# Side-chain replacements in a minibinder against a TlpA-like protein from Lysinibacillus

## The starting design

The starting design is a 93-residue minibinder that lays three β-strands and a loop against its target, a TlpA-like thiol:disulfide interchange protein from Lysinibacillus. All structures and outcomes here are computed, so every statement about binding is a prediction from a modeled interface and not a measurement.

Target sequence: MIDNNLRFLKRLEPLQIGDFLNNGTVDSISDVKLYEYIDDYLLVFFFSTACSGCLPVIEALKDFIDKRPNANTIVLFDSPTENVEFLKEYYSNKTTVYQMKHRDMEKVFNVSATPSIFLLNSVGQILFTQIGHHGKTFDQIEKLLLSIVSEKEV

Starting binder sequence: NEDAGAAFVLFKFSIKARGDEGNEITVNILFAVLRATPESARLRYVKPRGGVLDISEEKKARIQQIAREFFRENGIVDDTSELHRRLREFINQ

Structure prediction before any mutation:
């Protein structure tokens, strides 16, 4: 008999810098897992049409991708399939977008809020994380990416 | 469009238009519309498909204004055929 108190001992604390974002399945059709998208880094975005605060981040990501079309990004989007396709077109197919229900964001990735942003290093460890919309977010991300690229090239 | 729990809704329109080379093309237009303030609808893209059509920033601003006027009059509704008609008329003038 599984003890219900033991089930809740895994606290649903927000993920922090230094934690690992779980190597969960991002597309059940292809059975592809998140870490397959990591190279030197991966930017991971959790969005939902249930969250109006997601719109500013969705837009800021568009501006970021336009300036950095080779940035390694993935979007996990809680919305009907047609909206996933609209978002792919919005990003000019320069970022991966998968449908993901909010429940699976919680269950698989321990992500309970949208928008949520993660920058992962080569092994899936969180270098940056943020919940919500902030005007300086992509400036901070860009500084971190420059650091990663500079170290690799040495 | 049909997500009753959504805080925003995406509306896409596919409009037949005459391209710069005289050929028939399709112009895809996407709006993001907040359920709480539909009159502040935001144009996300205007993308010609099947040919070339130069769409100025002034035209994009007018497209956004047409959508905002429609949603101010109607809110978020299932039948957007009048908005489609207004967009088609503007793009083809």
């Amino acid at each position: 008999m599984i003890d219900n108190n033991l089930r809740f001992l895994k606290r649903l604390e927000p993920l922090q810098i230094g934690d690992f974002l779980n190597n969960g399945t991002v597309d059940s059709i292809s059975d592809v897992k998140l870490y397959e998208y990591i190279d030197d880094y991966l930017l991971v975005f959790f969005f939902s049409t249930a969250c109006s605060g997601c719109l500013p981040v969705i837009e800021a990501l568009k501006d970021f991708i336009d300036k950095r079309p080779n940035a390694n990004t993935i979007v996990l989007f809680d919305s009907p399939t047609e909206n996933v396709e609209f978002l792919k077109e919005y990003y000019s197919n320069k970022t991966t977008v998968y449908q993901m229900k909010h429940r699976d964001m919680e269950k698989v990735f321990n992500v309970s809020a949208t928008p949520s942003i993660f920058l992962l290093n080569s092994v899936g460890q969180i270098l940056f994380t943020q919940i919500g919309h902030h005007g300086k977010t992509f400036d901070q991300i860009e500084k971190l990416l420059l650091s990663i690229v500079s170290e690799k090239e040495v | 469009n049909e997500d009753a729990g959504a805080a925003f809704v995406l509306f896409k329109f596919s409009i037949k238009a005459r391209g710069d080379e005289g050929n028939e093309i399709t112009v895809n237009i996407l709006f993001a519309v907040l359920r709480a303030t539909p009159e502040s609808a935001r144009l996300r893209y205007v993308k010609p498909r099947g040919g070339v059509l130069d769409i100025s920033e002034e035209k994009k601003a007018r497209i956004q204004q047409i959508a905002r006027e429609f949603f101010r009059e109607n809110g978020i509704v299932d039948d957007t055929s009048e908005l489609h008609r207004r967009l088609r008329e503007f793009i083809n003038q």

The binder's Ala7 and Phe8 form backbone hydrogen bonds with target Thr49, in the loop leading to Cys51. Binder Phe8, Ala32 and Leu34 gather around target Leu55, while binder Leu10, Lys12 and Leu30 cover target Phe86. On the binder's third strand, Arg42 and Arg44 pair with target Glu59, and Tyr45, Lys47 and Arg49 engage target Glu89.

Each mutant is built from, and compared with, the best design so far, called the reference. The starting design is the first reference.

## Leu34→Pro

Leu34, on the binder's second strand, rests against target Ser52 and Leu55. With proline here, predicted affinity decreases sharply, and the replacement is dropped. The model finds no reliable placement for the binder. Proline lacks leucine's reach and its backbone NH, which may unsettle this part of the sheet in the starting design.

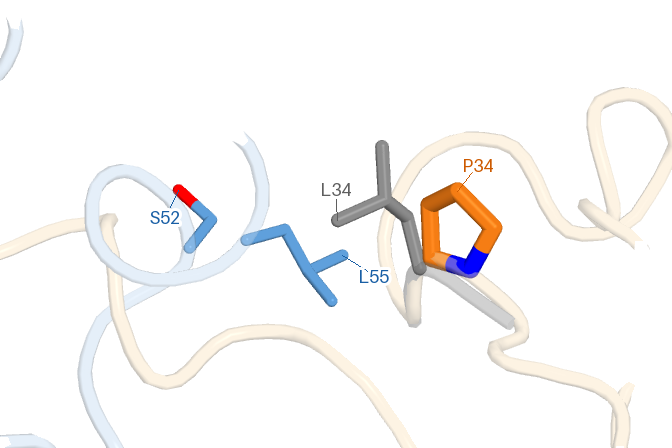
Leu34→Pro overlaid on the reference pose near target Ser52 and Leu55, with the old side chain gray, the new one orange and target residues blue. Each close-up shows one of several predicted models, with close polar atoms joined by dashes; a bond that most other predictions lack is treated as absent in the text.

## Arg44→Leu

Binder Arg44, on the third strand, lies against target Glu59 and Tyr90 and forms a salt bridge with Glu59. The leucine mutant scores far above the reference and takes its place. Leu44 touches both target residues without the salt bridge, and binder Arg42 gains contact with target Leu55. A compact nonpolar side chain probably suits the spot beside Tyr90 better than a second flexible cation, since Arg42 already supplies a partner for Glu59.

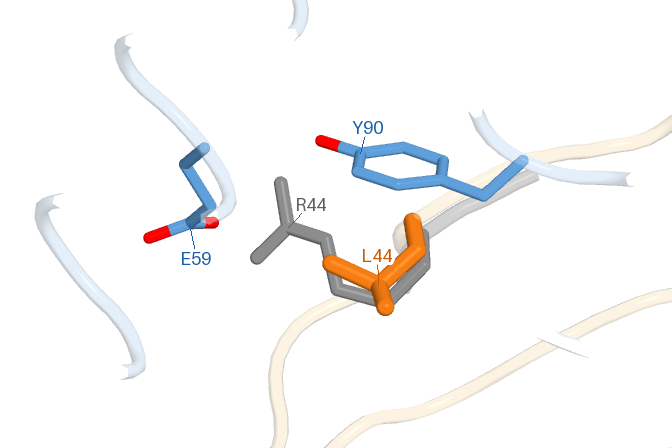
Arg44→Leu beside target Glu59 and Tyr90.

## Leu34→Pro in the Leu44 background

Binder Leu34 still touches target Ser52 and Leu55 when proline is tried again. This time the replacement is predicted to be harmless, though with no gain it is not kept. Pro34 makes no lasting contact with the target. Leu44 may anchor the binder well enough to make the Leu34 contacts dispensable, so the cost of a replacement can depend on the rest of the interface.

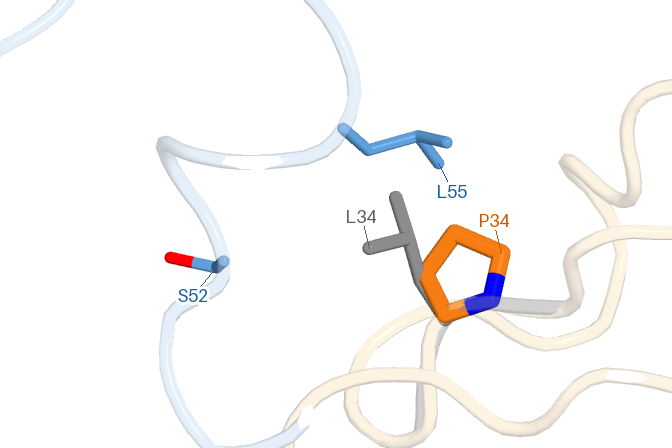
Leu34→Pro beside target Ser52 and Leu55.

## Asp3→Asn and Arg49→Lys

Asp3, in the binder's opening loop, only grazes target Pro80, and binder Arg49, on the third strand, no longer holds a consistent contact in this reference. The double mutant is expected to be a stronger binder and becomes the reference. Asn3 stays clear of the target, while Lys49 forms a salt bridge with target Glu89. Either that pairing or the removal of a negative charge near an acidic surface could help, and the two replacements are not tested apart.

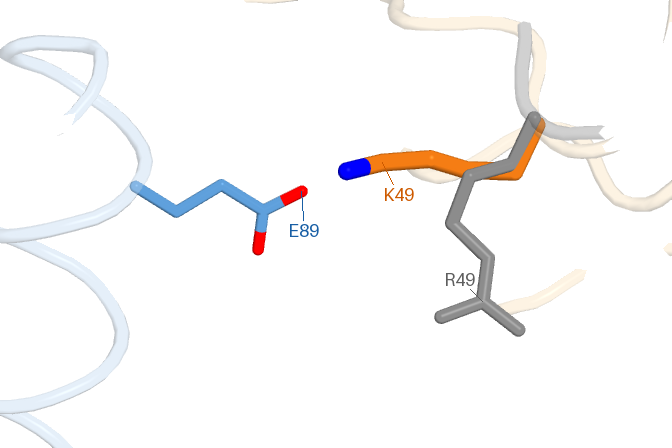
Arg49→Lys beside target Glu89.

## Arg42→Phe

Binder Arg42 lies along target Leu55 and Glu59 and forms a salt bridge with the latter. The predicted effect of phenylalanine is negative, and arginine stays. Phe42 touches only Leu55, and binder Leu34 loses its contacts with target Ser52 and Leu55. With position 44 already nonpolar, the mutant probably suffers from leaving Glu59 without a positive partner.

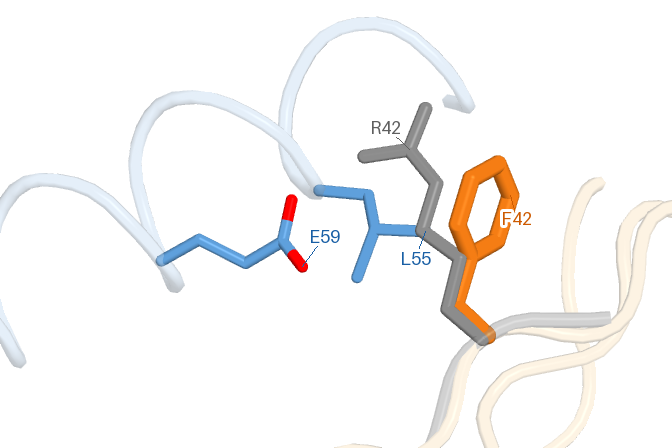
Arg42→Phe beside target Leu55 and Glu59.

## Ala7→Tyr and Leu34→Phe

Binder Ala7 hydrogen-bonds through its backbone to target Thr49 and sits against Ala50, Cys51 and Ser52, while binder Leu34 meets target Ser52 and Leu55. The mutant with both aromatic replacements scores far below the reference and is discarded.

Tyr7 keeps the alanine's contacts, but Phe34 reaches only Leu55. Binder Phe8 loses target Ser48 and Cys51, and binder Leu44 touches target Leu55 in place of Arg42. The added bulk seems to shift the binder, though neither ring can be blamed individually.

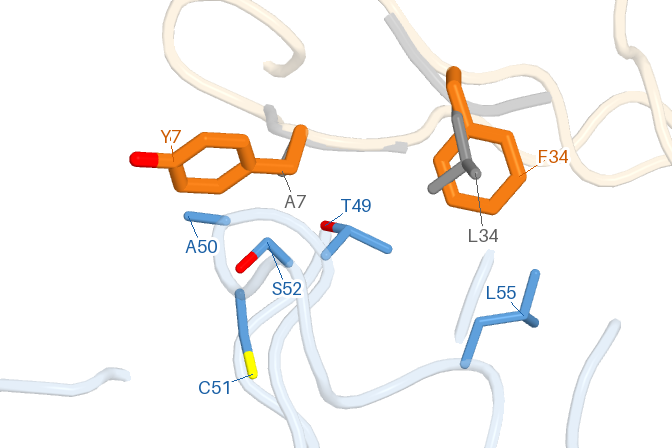
Ala7→Tyr and Leu34→Phe beside target Thr49, Ala50, Cys51, Ser52 and Leu55.

## Lys47→Glu

Lys47, on the binder's third strand, hydrogen-bonds to target Ser92 and the backbone of Glu89. Reversing its charge is predicted to be very harmful, so lysine is retained. The mutant has no dependable modeled position on the target. Glutamate cannot donate hydrogen bonds as lysine does, and it is probably repelled by Glu89.

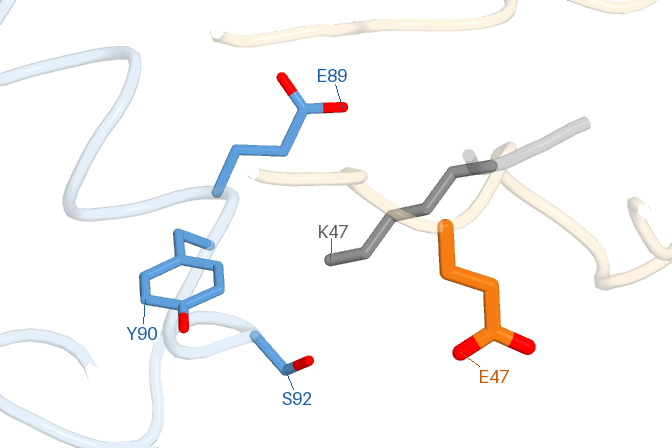
Lys47→Glu overlaid on the reference pose near target Glu89, Tyr90 and Ser92.

## Ser40→Glu and Lys47→Arg

Ser40 sits in a binder loop without regular target contact, and binder Lys47 bonds to target Ser92 and the Glu89 backbone. Predicted affinity is essentially unchanged by the pair, and neither is carried forward. Glu40 also stays off the target. Arg47 preserves the hydrogen bonds, adds one to the backbone of target Tyr90 and leans on that residue, but it also approaches the positive target Lys62. The extra contact and the repulsion may cancel.

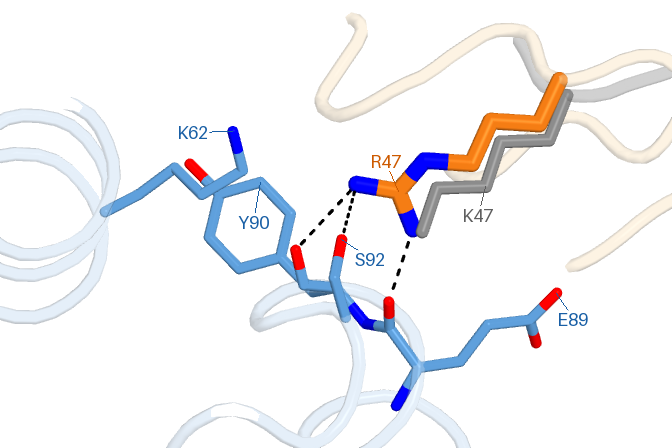
Lys47→Arg beside target Lys62, Glu89, Tyr90 and Ser92.

## Tyr45→Phe

Binder Tyr45, on the third strand, lies against target Glu89 and Tyr90 and hydrogen-bonds to Glu89. Removing its hydroxyl increases predicted affinity, and this mutant is the new reference. Phe45 keeps the packing against both residues without the hydrogen bond. The ring appears to be the useful part, and the bond may not repay the cost of stripping water from the hydroxyl.

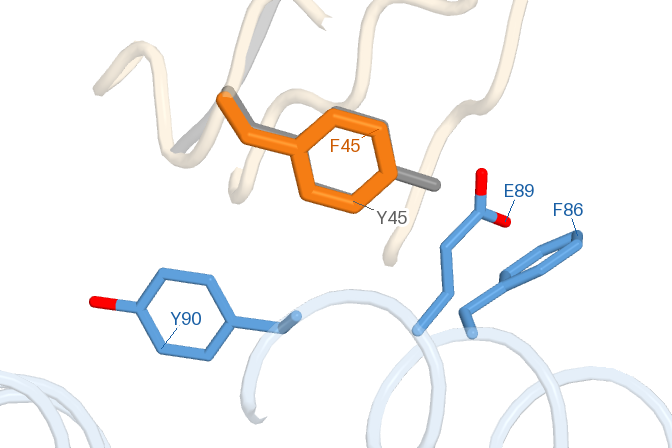
Tyr45→Phe beside target Phe86, Glu89 and Tyr90.

## Phe8→Ser

Phe8, on the binder's first strand, now touches target Ser48, Thr49, Cys51, Leu55 and Ile58, and its backbone bonds to Thr49. The serine mutant is expected to be a much weaker binder and is set aside. No convincing bound arrangement emerges. Serine could still make the backbone bond, so the likely cause is the loss of a ring that fills a largely nonpolar hollow.

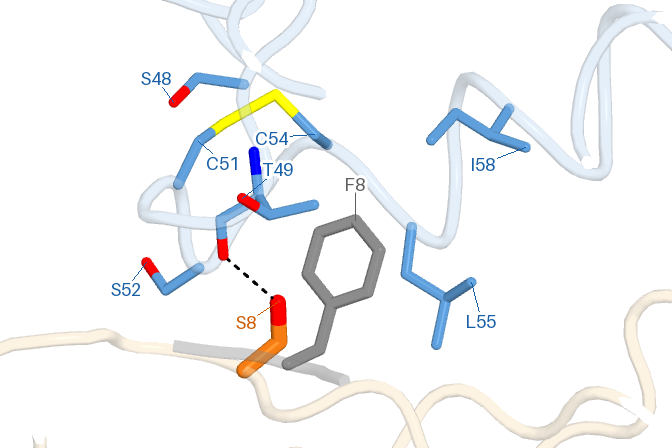
Phe8→Ser overlaid on the reference pose among target Ser48, Thr49, Cys51, Ser52, Cys54, Leu55 and Ile58.

## Ala6→Met and Lys47→Arg

Ala6, in the binder's opening loop, touches target Thr49, and binder Lys47 bonds to target Ser92 and the Glu89 backbone. This mutant scores level with the reference, which stands. Met6 extends to target Pro80. Arg47 again adds a bond to the target Tyr90 backbone while nearing Lys62, and binder Asn28 loses a hydrogen bond that it makes to target Glu89 in the reference. Arginine looks like an adequate substitute for lysine, with no evident advantage.

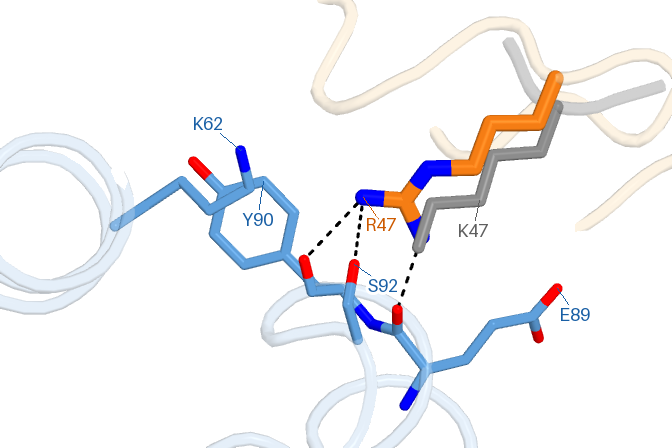
Lys47→Arg beside target Lys62, Glu89, Tyr90 and Ser92.

## Leu34→Phe and Phe45→Trp

Binder Leu34 contacts target Ser52 and Leu55, and binder Phe45 contacts target Glu89 and Tyr90. Enlarging both has a strongly negative predicted effect, and the mutant is rejected.

The new rings keep the same partners, but their surroundings rearrange. Binder Phe8 trades target Ile58 for Ser52, binder Leu30 reaches target Tyr90, and binder Leu44 again takes over target Leu55 from Arg42. The bond from binder Asn28 to target Glu89 also disappears. Crowding is a plausible cause, and Phe34 is suspect because both mutants containing it fare poorly, but it is never tested alone.

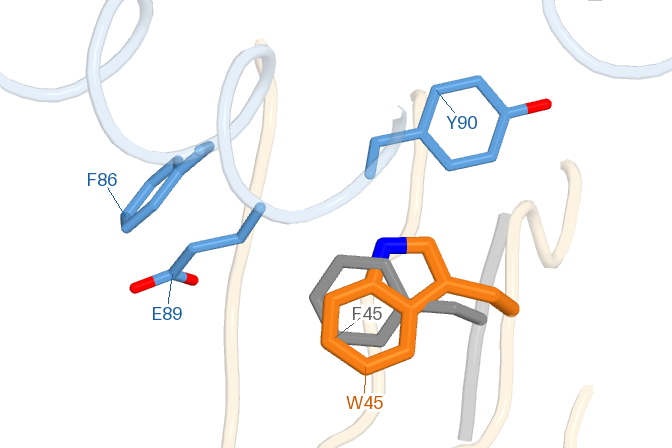
Phe45→Trp beside target Phe86, Glu89 and Tyr90.

## Leu10→Met

Binder Leu10, on the first strand, sits against target Asn83 and Phe86. Methionine is predicted to be neither helpful nor harmful, so leucine remains. Met10 keeps both contacts and reaches target Phe77, while binder Glu2 loses its contact with target Pro80. The site appears to accept a flexible nonpolar side chain of about leucine's size.

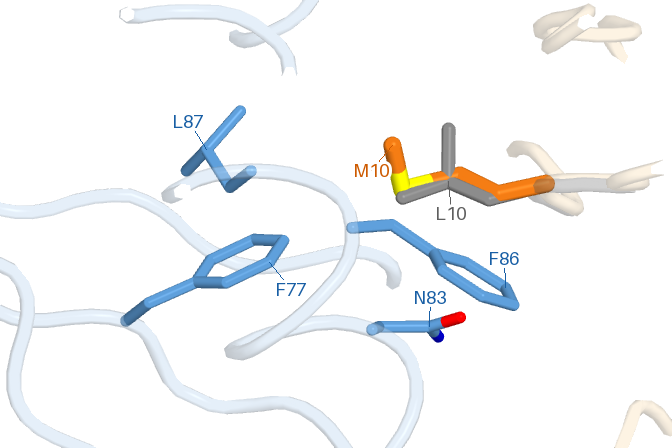
Leu10→Met beside target Phe77, Asn83, Phe86 and Leu87.

## Ala32→Asp

Ala32, on the binder's second strand, faces target Leu55. Predicted affinity decreases steeply with aspartate, which is not adopted. The model cannot settle on a position for this mutant. A carboxylate pressed against leucine would lose water without gaining a partner, and nearby target Glu59 may repel it.

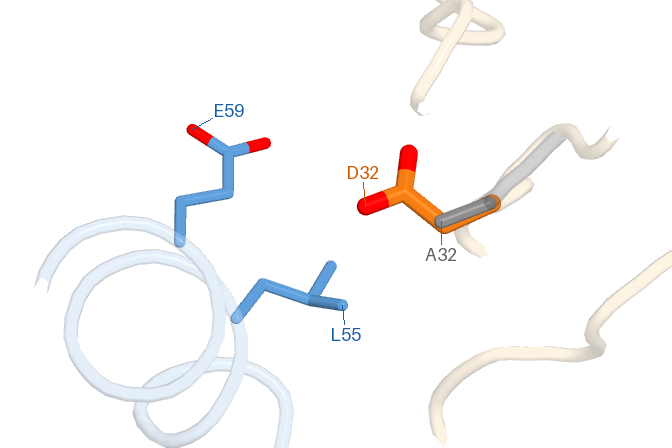
Ala32→Asp near target Leu55 and Glu59.

## Ala6→Met

Binder Ala6, which touches target Thr49, is now replaced on its own. The mutant scores about the same as the reference and is not kept. Met6 again adds target Pro80, while binder Glu2 loses contact with that residue. This loop position seems to have spare room, but filling it brings no net benefit.

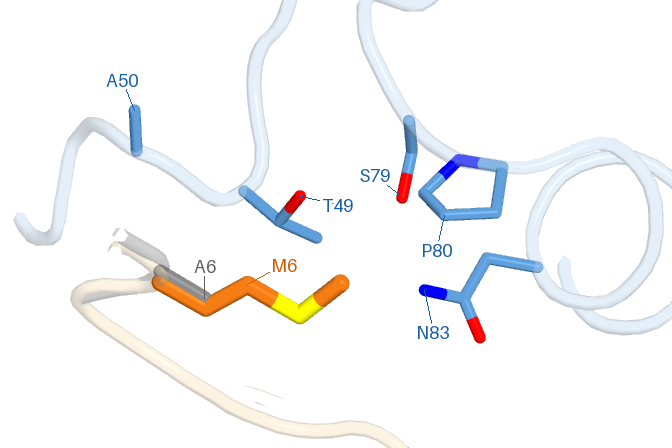
Ala6→Met beside target Thr49, Ala50, Ser79, Pro80 and Asn83.

## Ala7→Trp and Leu10→Val

Binder Ala7 follows the target from Thr49 to Ser52, and binder Leu10 meets target Asn83 and Phe86. Together these replacements are predicted to be very harmful, and the reference is unchanged. Both new residues retain the old contacts, and the only loss is between binder Phe8 and target Ile58, so the contacts explain little. Tryptophan may crowd the target loop or valine may underfill its site, and this mutant cannot separate the two.

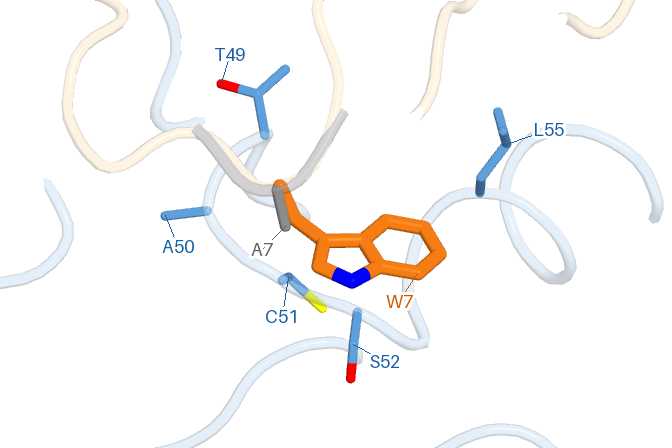
Ala7→Trp beside target Thr49, Ala50, Cys51, Ser52 and Leu55.

## Leu10→Trp

Binder Leu10, against target Asn83 and Phe86, is here replaced with the largest aromatic residue. The mutant scores far below the reference, and leucine is kept. Trp10 holds both contacts and adds target Leu87, while binder Asn28 loses its bond to target Glu89. That bond is also lost in a harmless mutant, so a likelier cause is that the rigid indole fits poorly where leucine and methionine are both accommodated.

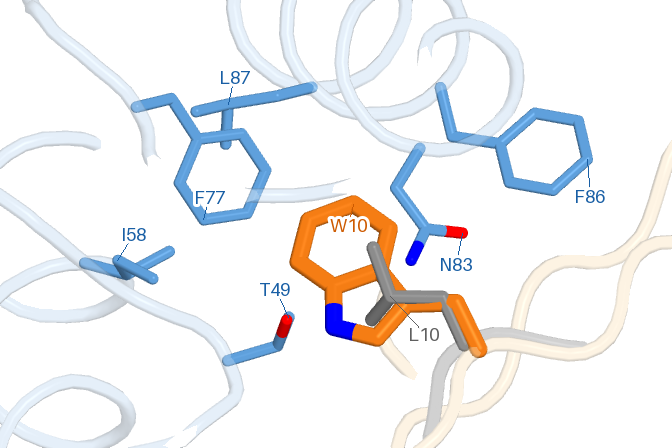
Leu10→Trp among target Thr49, Ile58, Phe77, Asn83, Phe86 and Leu87.

## The final design

The best design overall carries Asp3→Asn, Arg44→Leu, Tyr45→Phe and Arg49→Lys. It scores far above the starting design, and its interface is modeled with confidence. The salt bridge from binder Lys49 to target Glu89 does not persist in the final model, so its contribution is uncertain.

Final binder sequence: NENAGAAFVLFKFSIKARGDEGNEITVNILFAVLRATPESARLLFVKPKGGVLDISEEKKARIQQIAREFFRENGIVDDTSELHRRLREFINQ

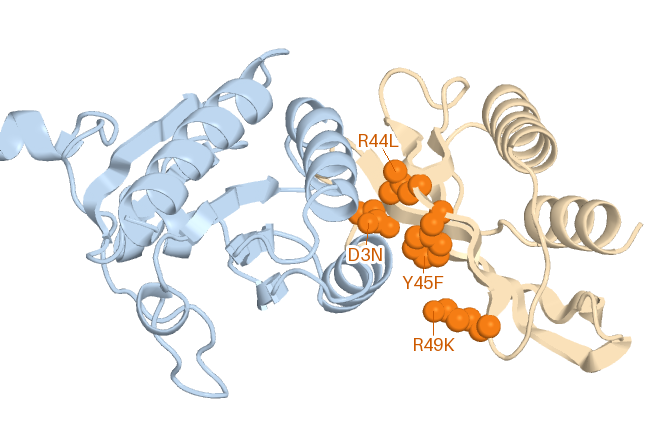
The final complex, with the target pale blue, the binder pale orange and side chains that differ from the start as orange spheres.

## What the target wants from a binder

The predictions favor a nonpolar center with positive residues at its edges. Binder Phe8 supplies a large ring for the hollow by target Cys51, Leu55 and Ile58, and the backbone at binder positions 7 and 8 bonds to target Thr49. Alanine suits binder position 32, against target Leu55, and leucine or methionine suits position 10, against target Phe86. Beside target Tyr90, the binder's Leu44 and Phe45 are preferred to more polar residues, even at the cost of a salt bridge and a hydrogen bond.

At the edges, the models favor binder Arg42 as a partner for target Glu59, and lysine or arginine at binder position 47 for target Ser92 and the Glu89 backbone. Binder Lys12 pairs with Glu89 in both the starting and final designs but is never varied. Binder position 6 tolerates methionine, and position 34 tolerates proline only once Leu44 is present.

The predictions argue against acidic residues at binder positions 32 and 47, serine at 8, phenylalanine at 42 and tryptophan at 10. Larger rings at 7, 34 and 45 also look unfavorable, although that evidence comes only from double mutants.